# Designing a minibinder against a Bacillus PemK/MazF family toxin

The target is a type II toxin-antitoxin system PemK/MazF family toxin from Bacillus.

Target sequence: MKITVDKKVKKFYLAFSNTRKPKDSKWKPAVGHEIQVGKYCFFAIPTFNHINVSEVTTGLQVLKIPMTPSIYQKTLDKEDTLKLFESVGEDLIKIIKKQSAADLDKSLIENRRIIFSMLGEMPPIEVYDMEGAAE

Starting binder: KKKKRRLRRMGYILRLFLESMKQDEEAKKAKKSKKYKSLMKQFLKLLDDDDDDDDDDEEFIRKVLAYWSGFSKILQ

The predicted pose of the binder on its target:
Amino acid sequence: MKITVDKKVKKFYLAFSNTRKPKDSKWKPAVGHEIQVGKYCFFAIPTFNHINVSEVTTGLQVLKIPMTPSIYQKTLDKEDTLKLFESVGEDLIKIIKKQSAADLDKSLIENRRIIFSMLGEMPPIEVYDMEGAAE
Amino acid sequence: KKKKRRLRRMGYILRLFLESMKQDEEAKKAKKSKKYKSLMKQFLKLLDDDDDDDDDDEEFIRKVLAYWSGFSKILQ
């Protein structure tokens, strides 16, 4: 499978579920980079104590990378961060290959239907201008 | 000029985190707190310090990650 990390920063959406207060479940915006792996699309964004790697169309988390000093050191500039995200693509290939393509595609369709029924339609994913938005 | 230096001294990944928090409506409320404002002021002073010869110094990185943890506790 081909791995491509998009150099453009984009605004993505996480499916945030609150089981104690279901009406507080929402699309949570986050800023990061897209990781394309074959026909499947993921994104990587920093969260409070890790890098969250999620599937784009469902906003569901697939991987979690602890924000250790070593990982922070590999993410000091954009170029190194994109290289780290390429290595994440290798891990995503392993996850994709653990199941049949038909089962994975079916799971994505079902998950989208469930999540959209809970949260409504996902807002559009757009290029994010970090310099213009740095207020 | 201060702003450019601060952005250069914080890691790219932390910059993405802070941009994400600008997009979150719940985080916007938390950012108005005195606790958050005080912590951010201290962090910006760390970034303004001219005496650090190596921005990827292990001690500097641990301080940055401690501030990140502090922001996370307030914004979460």

None of these binders has been made or tested, so every structure and binding effect is a computed prediction.

## Helix 2 and the target's Lys11, Tyr128 and Met130

Trial 1 applies Q23T/S69K to the starting binder. Gln23, in helix 2, hydrogen-bonds to target Lys11 and Tyr128 and lies against both and Pro29; Ser69, in helix 5, has no lasting contact. The pair is predicted to bind better and becomes the incumbent, the best design so far. Thr23 keeps the packing without the hydrogen bonds, and Lys69 stays clear of the target. Those bonds seem dispensable, though either replacement could account for the gain.

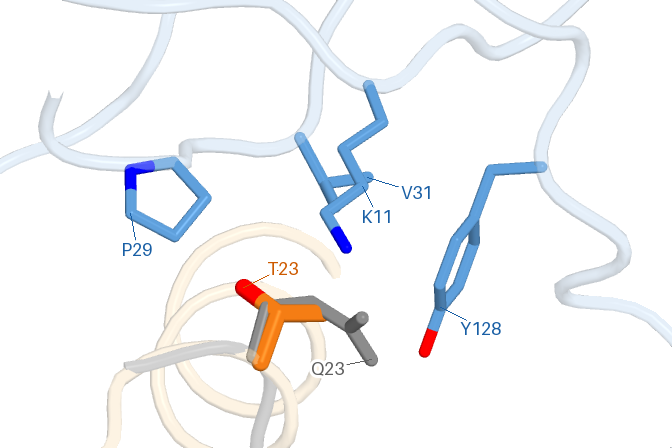
Q23T beside target Lys11, Pro29 and Tyr128, with the old side chain gray, the new one orange and target residues blue. Here and below, any dashes link polar atoms that lie close in one sampled model; the text follows the consensus of the predictions, so the two can differ.

Trial 2 makes T23Q/D24E, changing that threonine and the neighboring loop aspartate, which forms a salt bridge with target Lys28. Predicted affinity is much lower. Gln23 recovers its hydrogen bonds and Glu24 keeps the bridge, so the contacts offer no explanation.

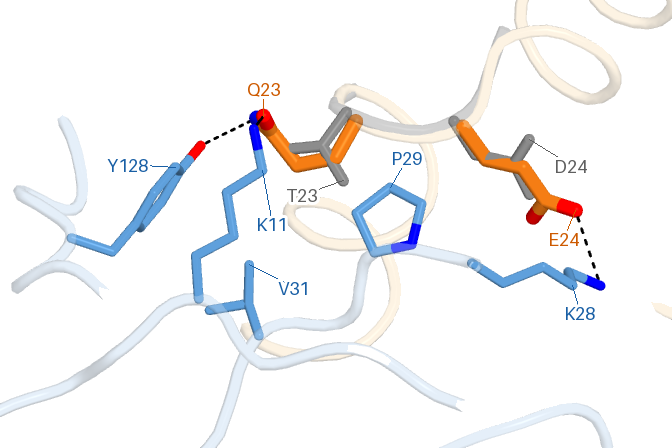
T23Q/D24E with target Lys11, Lys28, Pro29 and Tyr128.

Trial 3, R15M/L16K, alters helix 2, where Arg15 rests on target Met130 and Leu16 on Val9, Gly32, Pro46 and Met130. It is computed to be strongly unfavorable. Met15 loses touch, Lys16 retains only Val9 and Pro46, and binder Glu19 loses its hydrogen bond to target Tyr128. A charge in leucine's nonpolar site is a likely cost.

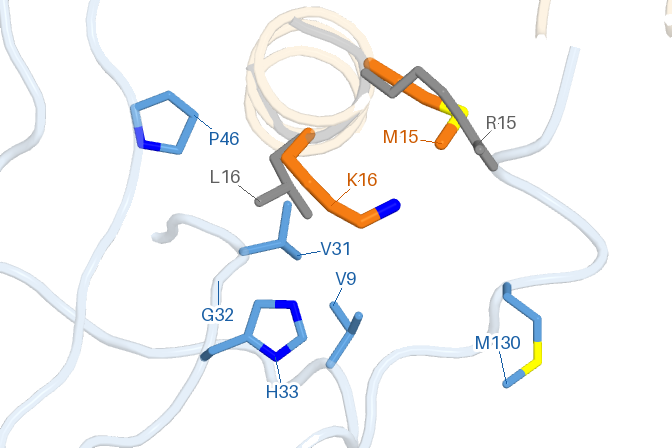
R15M/L16K near target Val9, Gly32, Pro46 and Met130.

## The surface around target Pro46 and Tyr72

Trial 4 combines L14F/R15Y/F17Y/W68F. In helix 2, Leu14 grazes target Tyr72, Arg15 meets Met130, and Phe17 covers Pro46 and Thr47; Trp68 of helix 5 spans target Pro46, Met67 and Tyr72. This variant is predicted to bind worse. Tyr15 still meets Met130, but Phe14 makes no stable contact, Tyr17 loses Thr47 and Phe68 loses Pro46. Backbone hydrogen bonds from binder Gly11 to target Tyr72 and binder Ile13 to target Thr75 also disappear, suggesting that helix 2 sits differently.

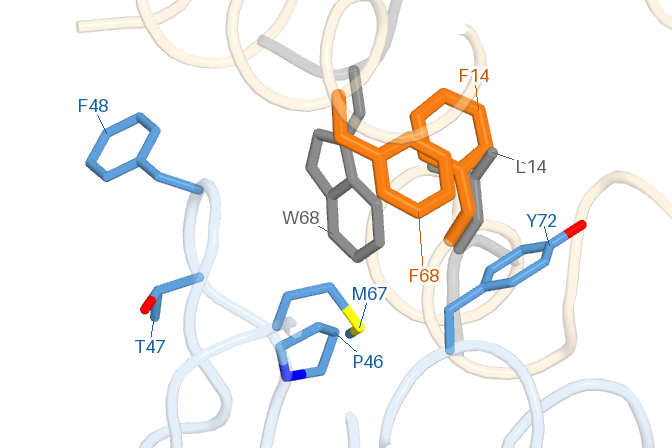
L14F and W68F with target Pro46, Met67 and Tyr72.

In trial 5, L14A/V64E, both original residues touch target Tyr72: Leu14 lightly, and Val64 by packing from helix 5. The computed affinity drops sharply. Ala14 still grazes the tyrosine and Glu64 hydrogen-bonds to it, but binder Trp68 leaves it. The new bond may not repay placing a carboxylate among nonpolar groups.

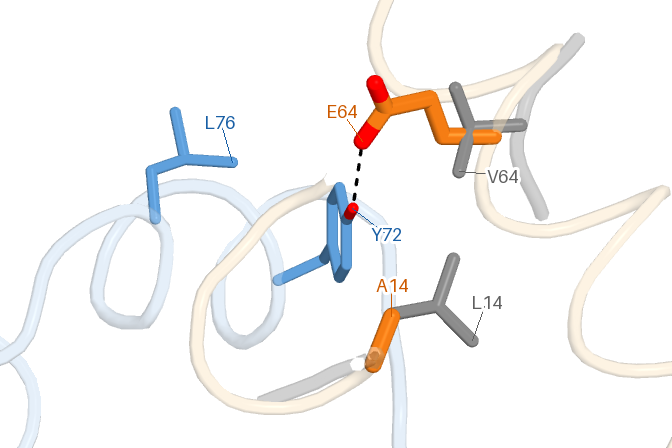
L14A/V64E beside target Tyr72 and Leu76.

Trial 6 is F17M/E26Y. Phe17 lies on target Pro46 and Thr47, while Glu26 of helix 3 pairs with target Lys26. The variant is predicted to bind far worse. Met17 keeps both contacts and adds Phe48, and Tyr26 leans on the lysine without a salt bridge. The site under position 17 may prefer a flat ring, although the other replacement confounds this reading.

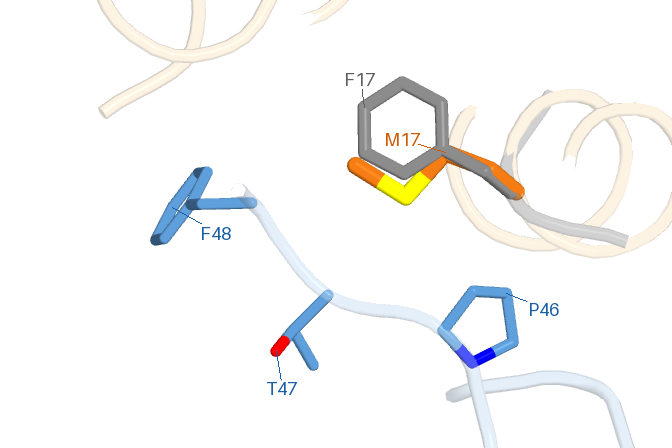
F17M against target Pro46, Thr47 and Phe48.

Trial 7 introduces E19T/Q76H. Glu19, in helix 2, hydrogen-bonds to target Tyr128 and packs against it and Met130; the terminal Gln76 brushes target Phe48. Predicted affinity is essentially unchanged, and the incumbent stays. Thr19 touches Val31, Tyr128 and Met130 without the hydrogen bond, and His76 has no regular partner. Packing may be enough at position 19.

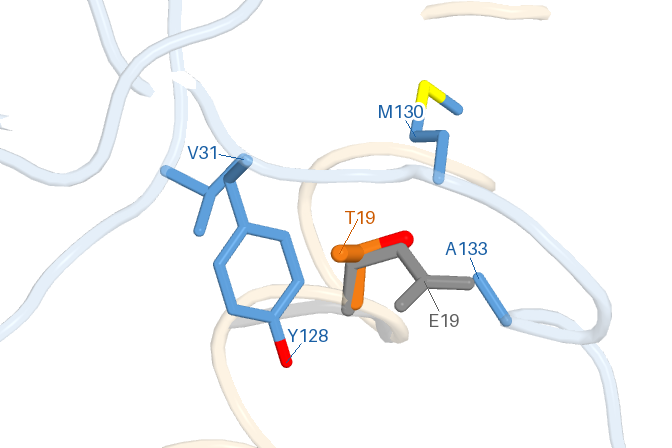
E19T among target Val31, Tyr128 and Met130.

Trial 8 makes K3F/I13L. Lys3, in helix 1, just reaches target Ala134. Ile13, in helix 2, nestles among target Pro46, Ile51, Met67, Tyr72 and Thr75, with a backbone hydrogen bond to the last. The result is computed to be very unfavorable. Phe3 finds no partner, while Leu13 keeps everything except Tyr72, which binder Gly11 and Trp68 also lose. This pocket probably distinguishes isoleucine's branching from leucine's.

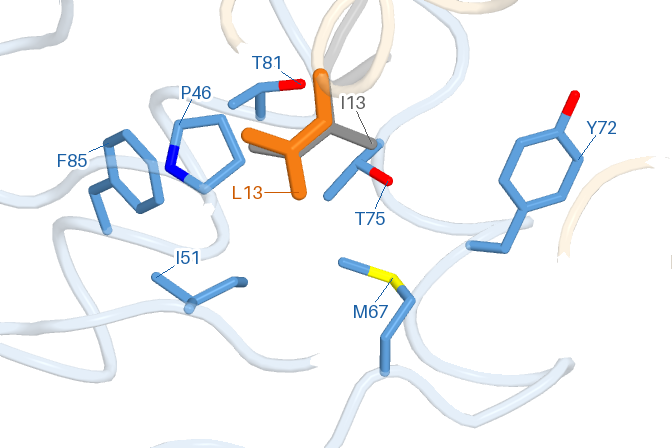
I13L amid target Pro46, Ile51, Met67, Tyr72 and Thr75.

## Along the target strand from Pro29 to Val31

Trial 9 brings M10I/S20F/T23L/W68M. Met10, in a loop, skims target Tyr72 and Leu76. Ser20 of helix 2 touches target Ala30 and hydrogen-bonds to the Val31 backbone. Thr23 meets target Lys11, Pro29 and Tyr128, and Trp68 meets Pro46, Met67 and Tyr72. Predicted affinity falls a long way. Ile10 and Leu23 preserve their contacts, but Phe20 gives up the hydrogen bond and extends to Thr47 and Phe48, while Met68 touches only Phe48. Losing the hydroxyl and the broad indole ring could both matter.

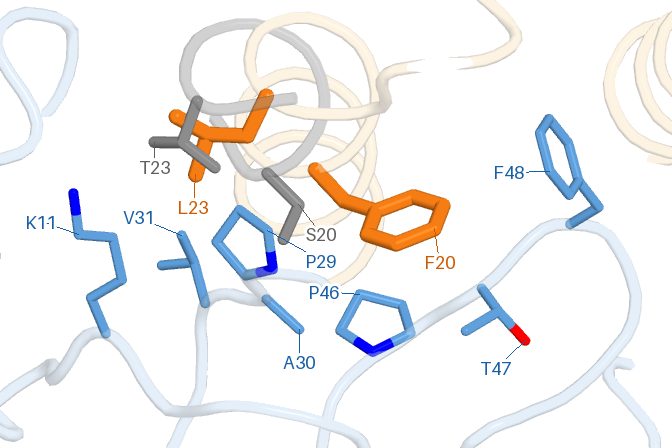
S20F and T23L with target Lys11, Pro29, Ala30, Val31 and Phe48.

Trial 10, S20T/Y67F, changes the serine bonded to target Val31 and a helix 5 tyrosine with no persistent target contact. It is predicted to bind worse. Thr20 reproduces serine's contacts and Phe67 stays off the target, so the cause is not apparent.

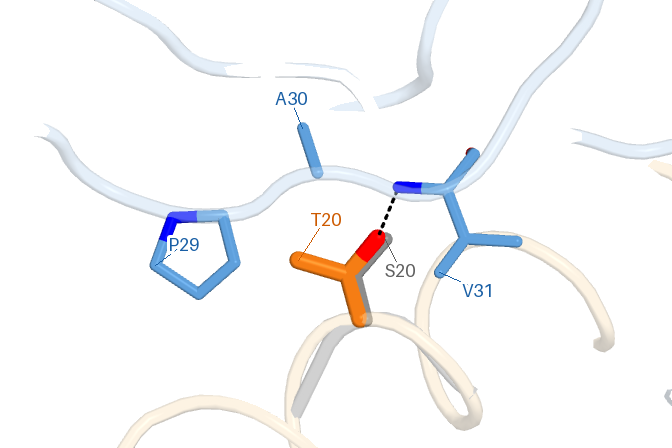
S20T alongside target Pro29, Ala30 and Val31.

Trial 11 makes S20A/L65A, replacing the same serine and a helix 5 leucine resting on target Pro69 and Tyr72. A large loss of affinity is predicted. Ala20 touches Ala30 and Val31 but lacks the hydroxyl, Ala65 no longer reaches the target, and binder Gly11 loses its bond to target Tyr72. Both truncations plausibly remove useful interactions.

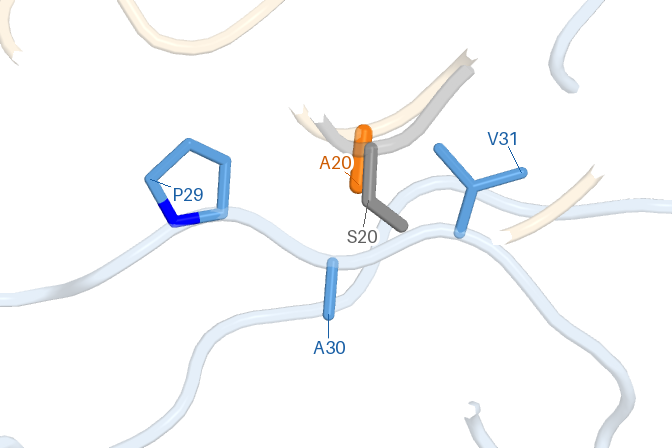
S20A alongside target Pro29, Ala30 and Val31.

Trial 12 is T23Q/S72K. Thr23 sits against target Lys11, Pro29 and Tyr128; Ser72, in helix 5, touches target Phe48 and hydrogen-bonds to its backbone. This is computed to be highly unfavorable. Gln23 regains its two hydrogen bonds, while Lys72 keeps only the packing. Reversing part of trial 1 may contribute, as may the lost bond to Phe48.

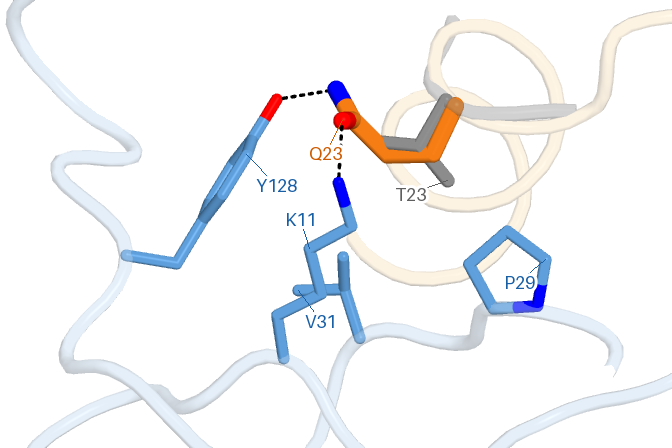
T23Q beside target Lys11, Pro29 and Tyr128.

## Where helices 2 and 5 meet the target

Trial 13 applies Y12M/V64P. Tyr12, in helix 2, hydrogen-bonds to target His33, packs against it and Asp77, Lys78 and Thr81, and makes backbone bonds with Thr75 and Leu76. Val64 rests on target Tyr72. The variant is predicted to bind much worse. No reliable bound arrangement emerges, so new contacts cannot be assigned. Methionine lacks tyrosine's ring and hydroxyl, and proline may disrupt helix 5.

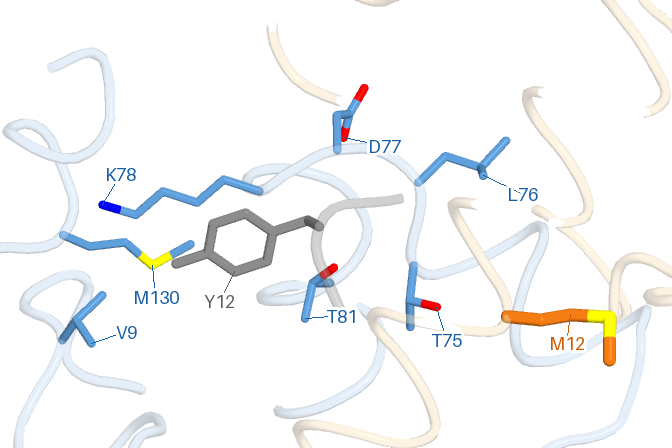
Y12M, overlaid on the earlier design's pose, near target Thr75, Leu76, Asp77, Lys78 and Thr81.

Trial 14 combines L7R/T23Q/K37Q/W68R. Leu7 in helix 1 and Lys37 in helix 4 have no sustained contacts; Thr23 touches target Lys11, Pro29 and Tyr128, and Trp68 covers Pro46, Met67 and Tyr72. Predicted affinity is far lower. Arg7 and Gln37 stay off the target, and Gln23 hydrogen-bonds as before. Arg68 turns to target Phe48 and Asn49, while binder Gly11, Val64 and Leu65 all lose target Tyr72. A charged chain seems a poor substitute for the indole on this nonpolar surface.

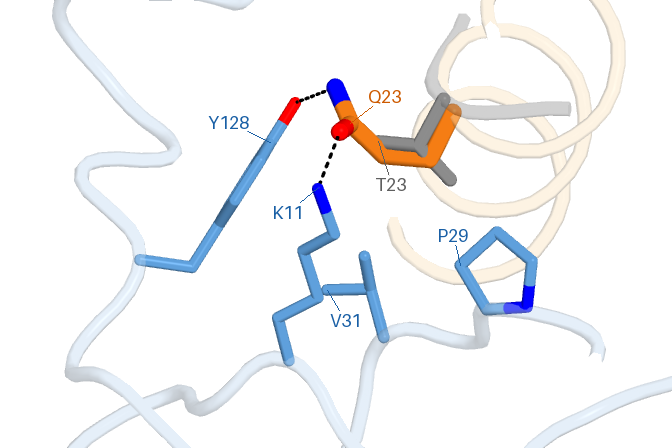
T23Q with target Lys11, Pro29, Val31 and Tyr128.

Trial 15, L16T/S72F, replaces the leucine against target Val9, Gly32, Pro46 and Met130 and the serine bonded to target Phe48. It is computed to be markedly unfavorable. Thr16 reaches only Val31 and Pro46, and Phe72 packs on Thr47 and Phe48 without a hydrogen bond. As in trial 3, position 16 loses Met130, suggesting that it needs both reach and nonpolar character.

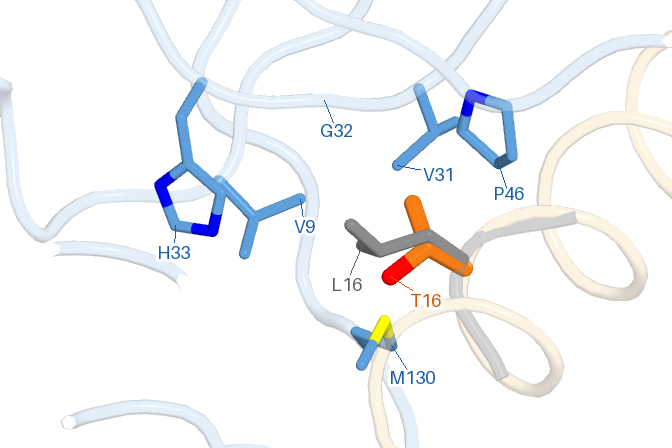
L16T among target Val9, Val31, Gly32, Pro46 and Met130.

Trial 16 makes L14Q/D24T, where Leu14 grazes target Tyr72 and Asp24 pairs with target Lys28. The design is predicted to bind substantially worse. Gln14 presses on Tyr72, and Thr24 trades the salt bridge for contact with Pro29. Binder Gly11 and Ile13 lose their backbone bonds to target Tyr72 and Thr75, so a shifted helix may add to the cost of the missing bridge.

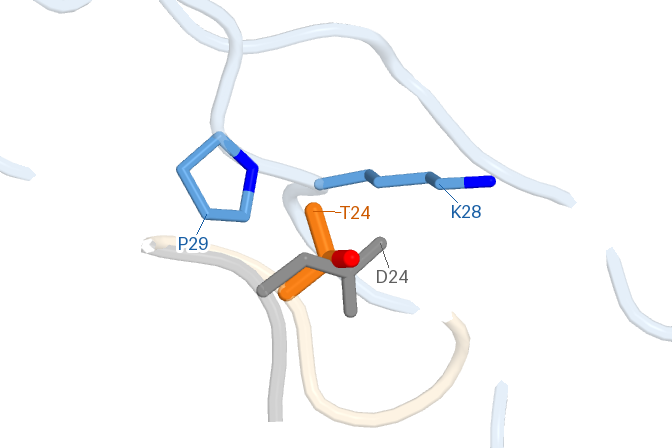
D24T near target Lys28 and Pro29.

Trial 17 introduces R15E/L65M. Arg15 lies on target Met130, and Leu65 on target Pro69 and Tyr72. Predicted affinity is higher, and this becomes the incumbent. Glu15 scarcely meets Met130, while Met65 keeps leucine's partners and adds Met67 and Thr68. Methionine's longer, flexible chain may fit this surface better, though the charge reversal could also help.

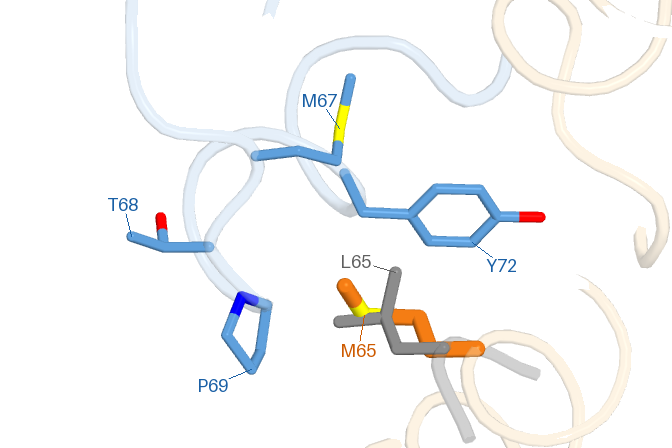
L65M against target Met67, Thr68, Pro69 and Tyr72.

Trial 18 applies F17W/E19A/S20T/K31M to that design. Phe17 covers target Pro46 and Thr47. Glu19 touches target Val31, Tyr128 and Met130, hydrogen-bonding to the tyrosine. Ser20 meets target Ala30 and bonds to Val31, and Lys31 of helix 3 brushes target Glu135. The combination is computed to be favorable and is carried forward. Trp17 and Thr20 preserve their contacts, Ala19 keeps only the packing, and Met31 is off the target.

Elsewhere, binder Arg6 gains salt bridges to target Asp77 and Asp80, and binder Leu7 meets target Leu76. Binder Glu26 loses its bridge, and binder Met65 leaves target Tyr72. The larger ring and the engagement of helix 1 may help, but no replacement is isolated, and S20T also appeared in the unfavorable trial 10.

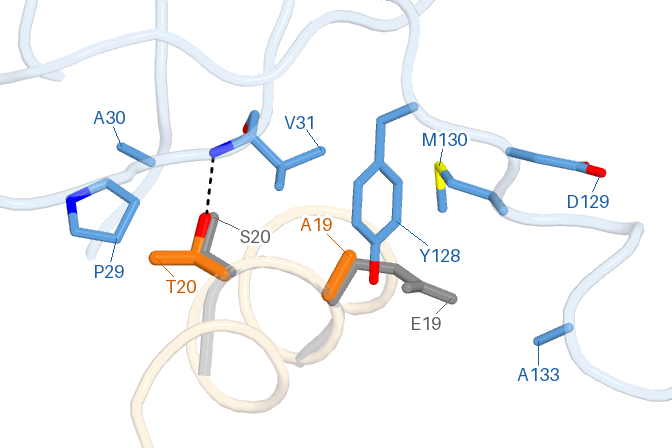
E19A and S20T with target Ala30, Val31, Tyr128 and Met130.

## The interface as a whole

The design from trial 18 is the best overall, with a confidently modelled interface and predicted affinity far above the start. It carries Q23T/S69K, R15E/L65M and F17W/E19A/S20T/K31M.

Final binder: KKKKRRLRRMGYILELWLATMKTDEEAKKAMKSKKYKSLMKQFLKLLDDDDDDDDDDEEFIRKVMAYWKGFSKILQ

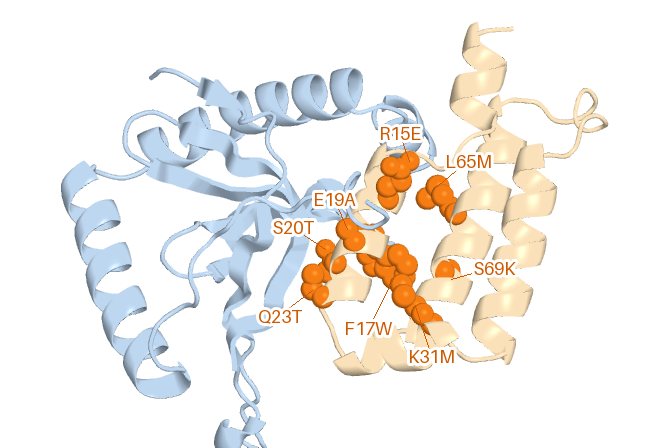
The final complex, with the target pale blue, the binder pale orange and side chains that differ from the start as orange spheres.

Every trial changes several residues, so preferences at single positions are inferences. In helix 2, the predictions favor Tyr12 against target His33, Ile13 in the pocket by Pro46 and Tyr72, Leu16 reaching Val9 and Met130, and an aromatic ring at position 17 over Pro46 and Thr47. Position 19 tolerates a small residue, position 20 suits a small hydroxyl side chain bonded to target Val31, and position 23 does well with threonine.

In helix 5, they favor nonpolar Ile61, Val64 and Met65 around target Pro69 and Tyr72, with Trp68 spanning from Pro46 to Tyr72 and a small Ser72 beside Phe48. Charge fits at the rim, as with binder Arg6 near target Asp77 and Asp80.

The predictions argue against charges at binder positions 16, 64 and 68, proline within helix 5, smaller side chains at 65 or 68, and changes that disturb the backbone bonds of binder residues 11 to 13. On this target, an added side-chain hydrogen bond is a poor reason to give up close nonpolar packing.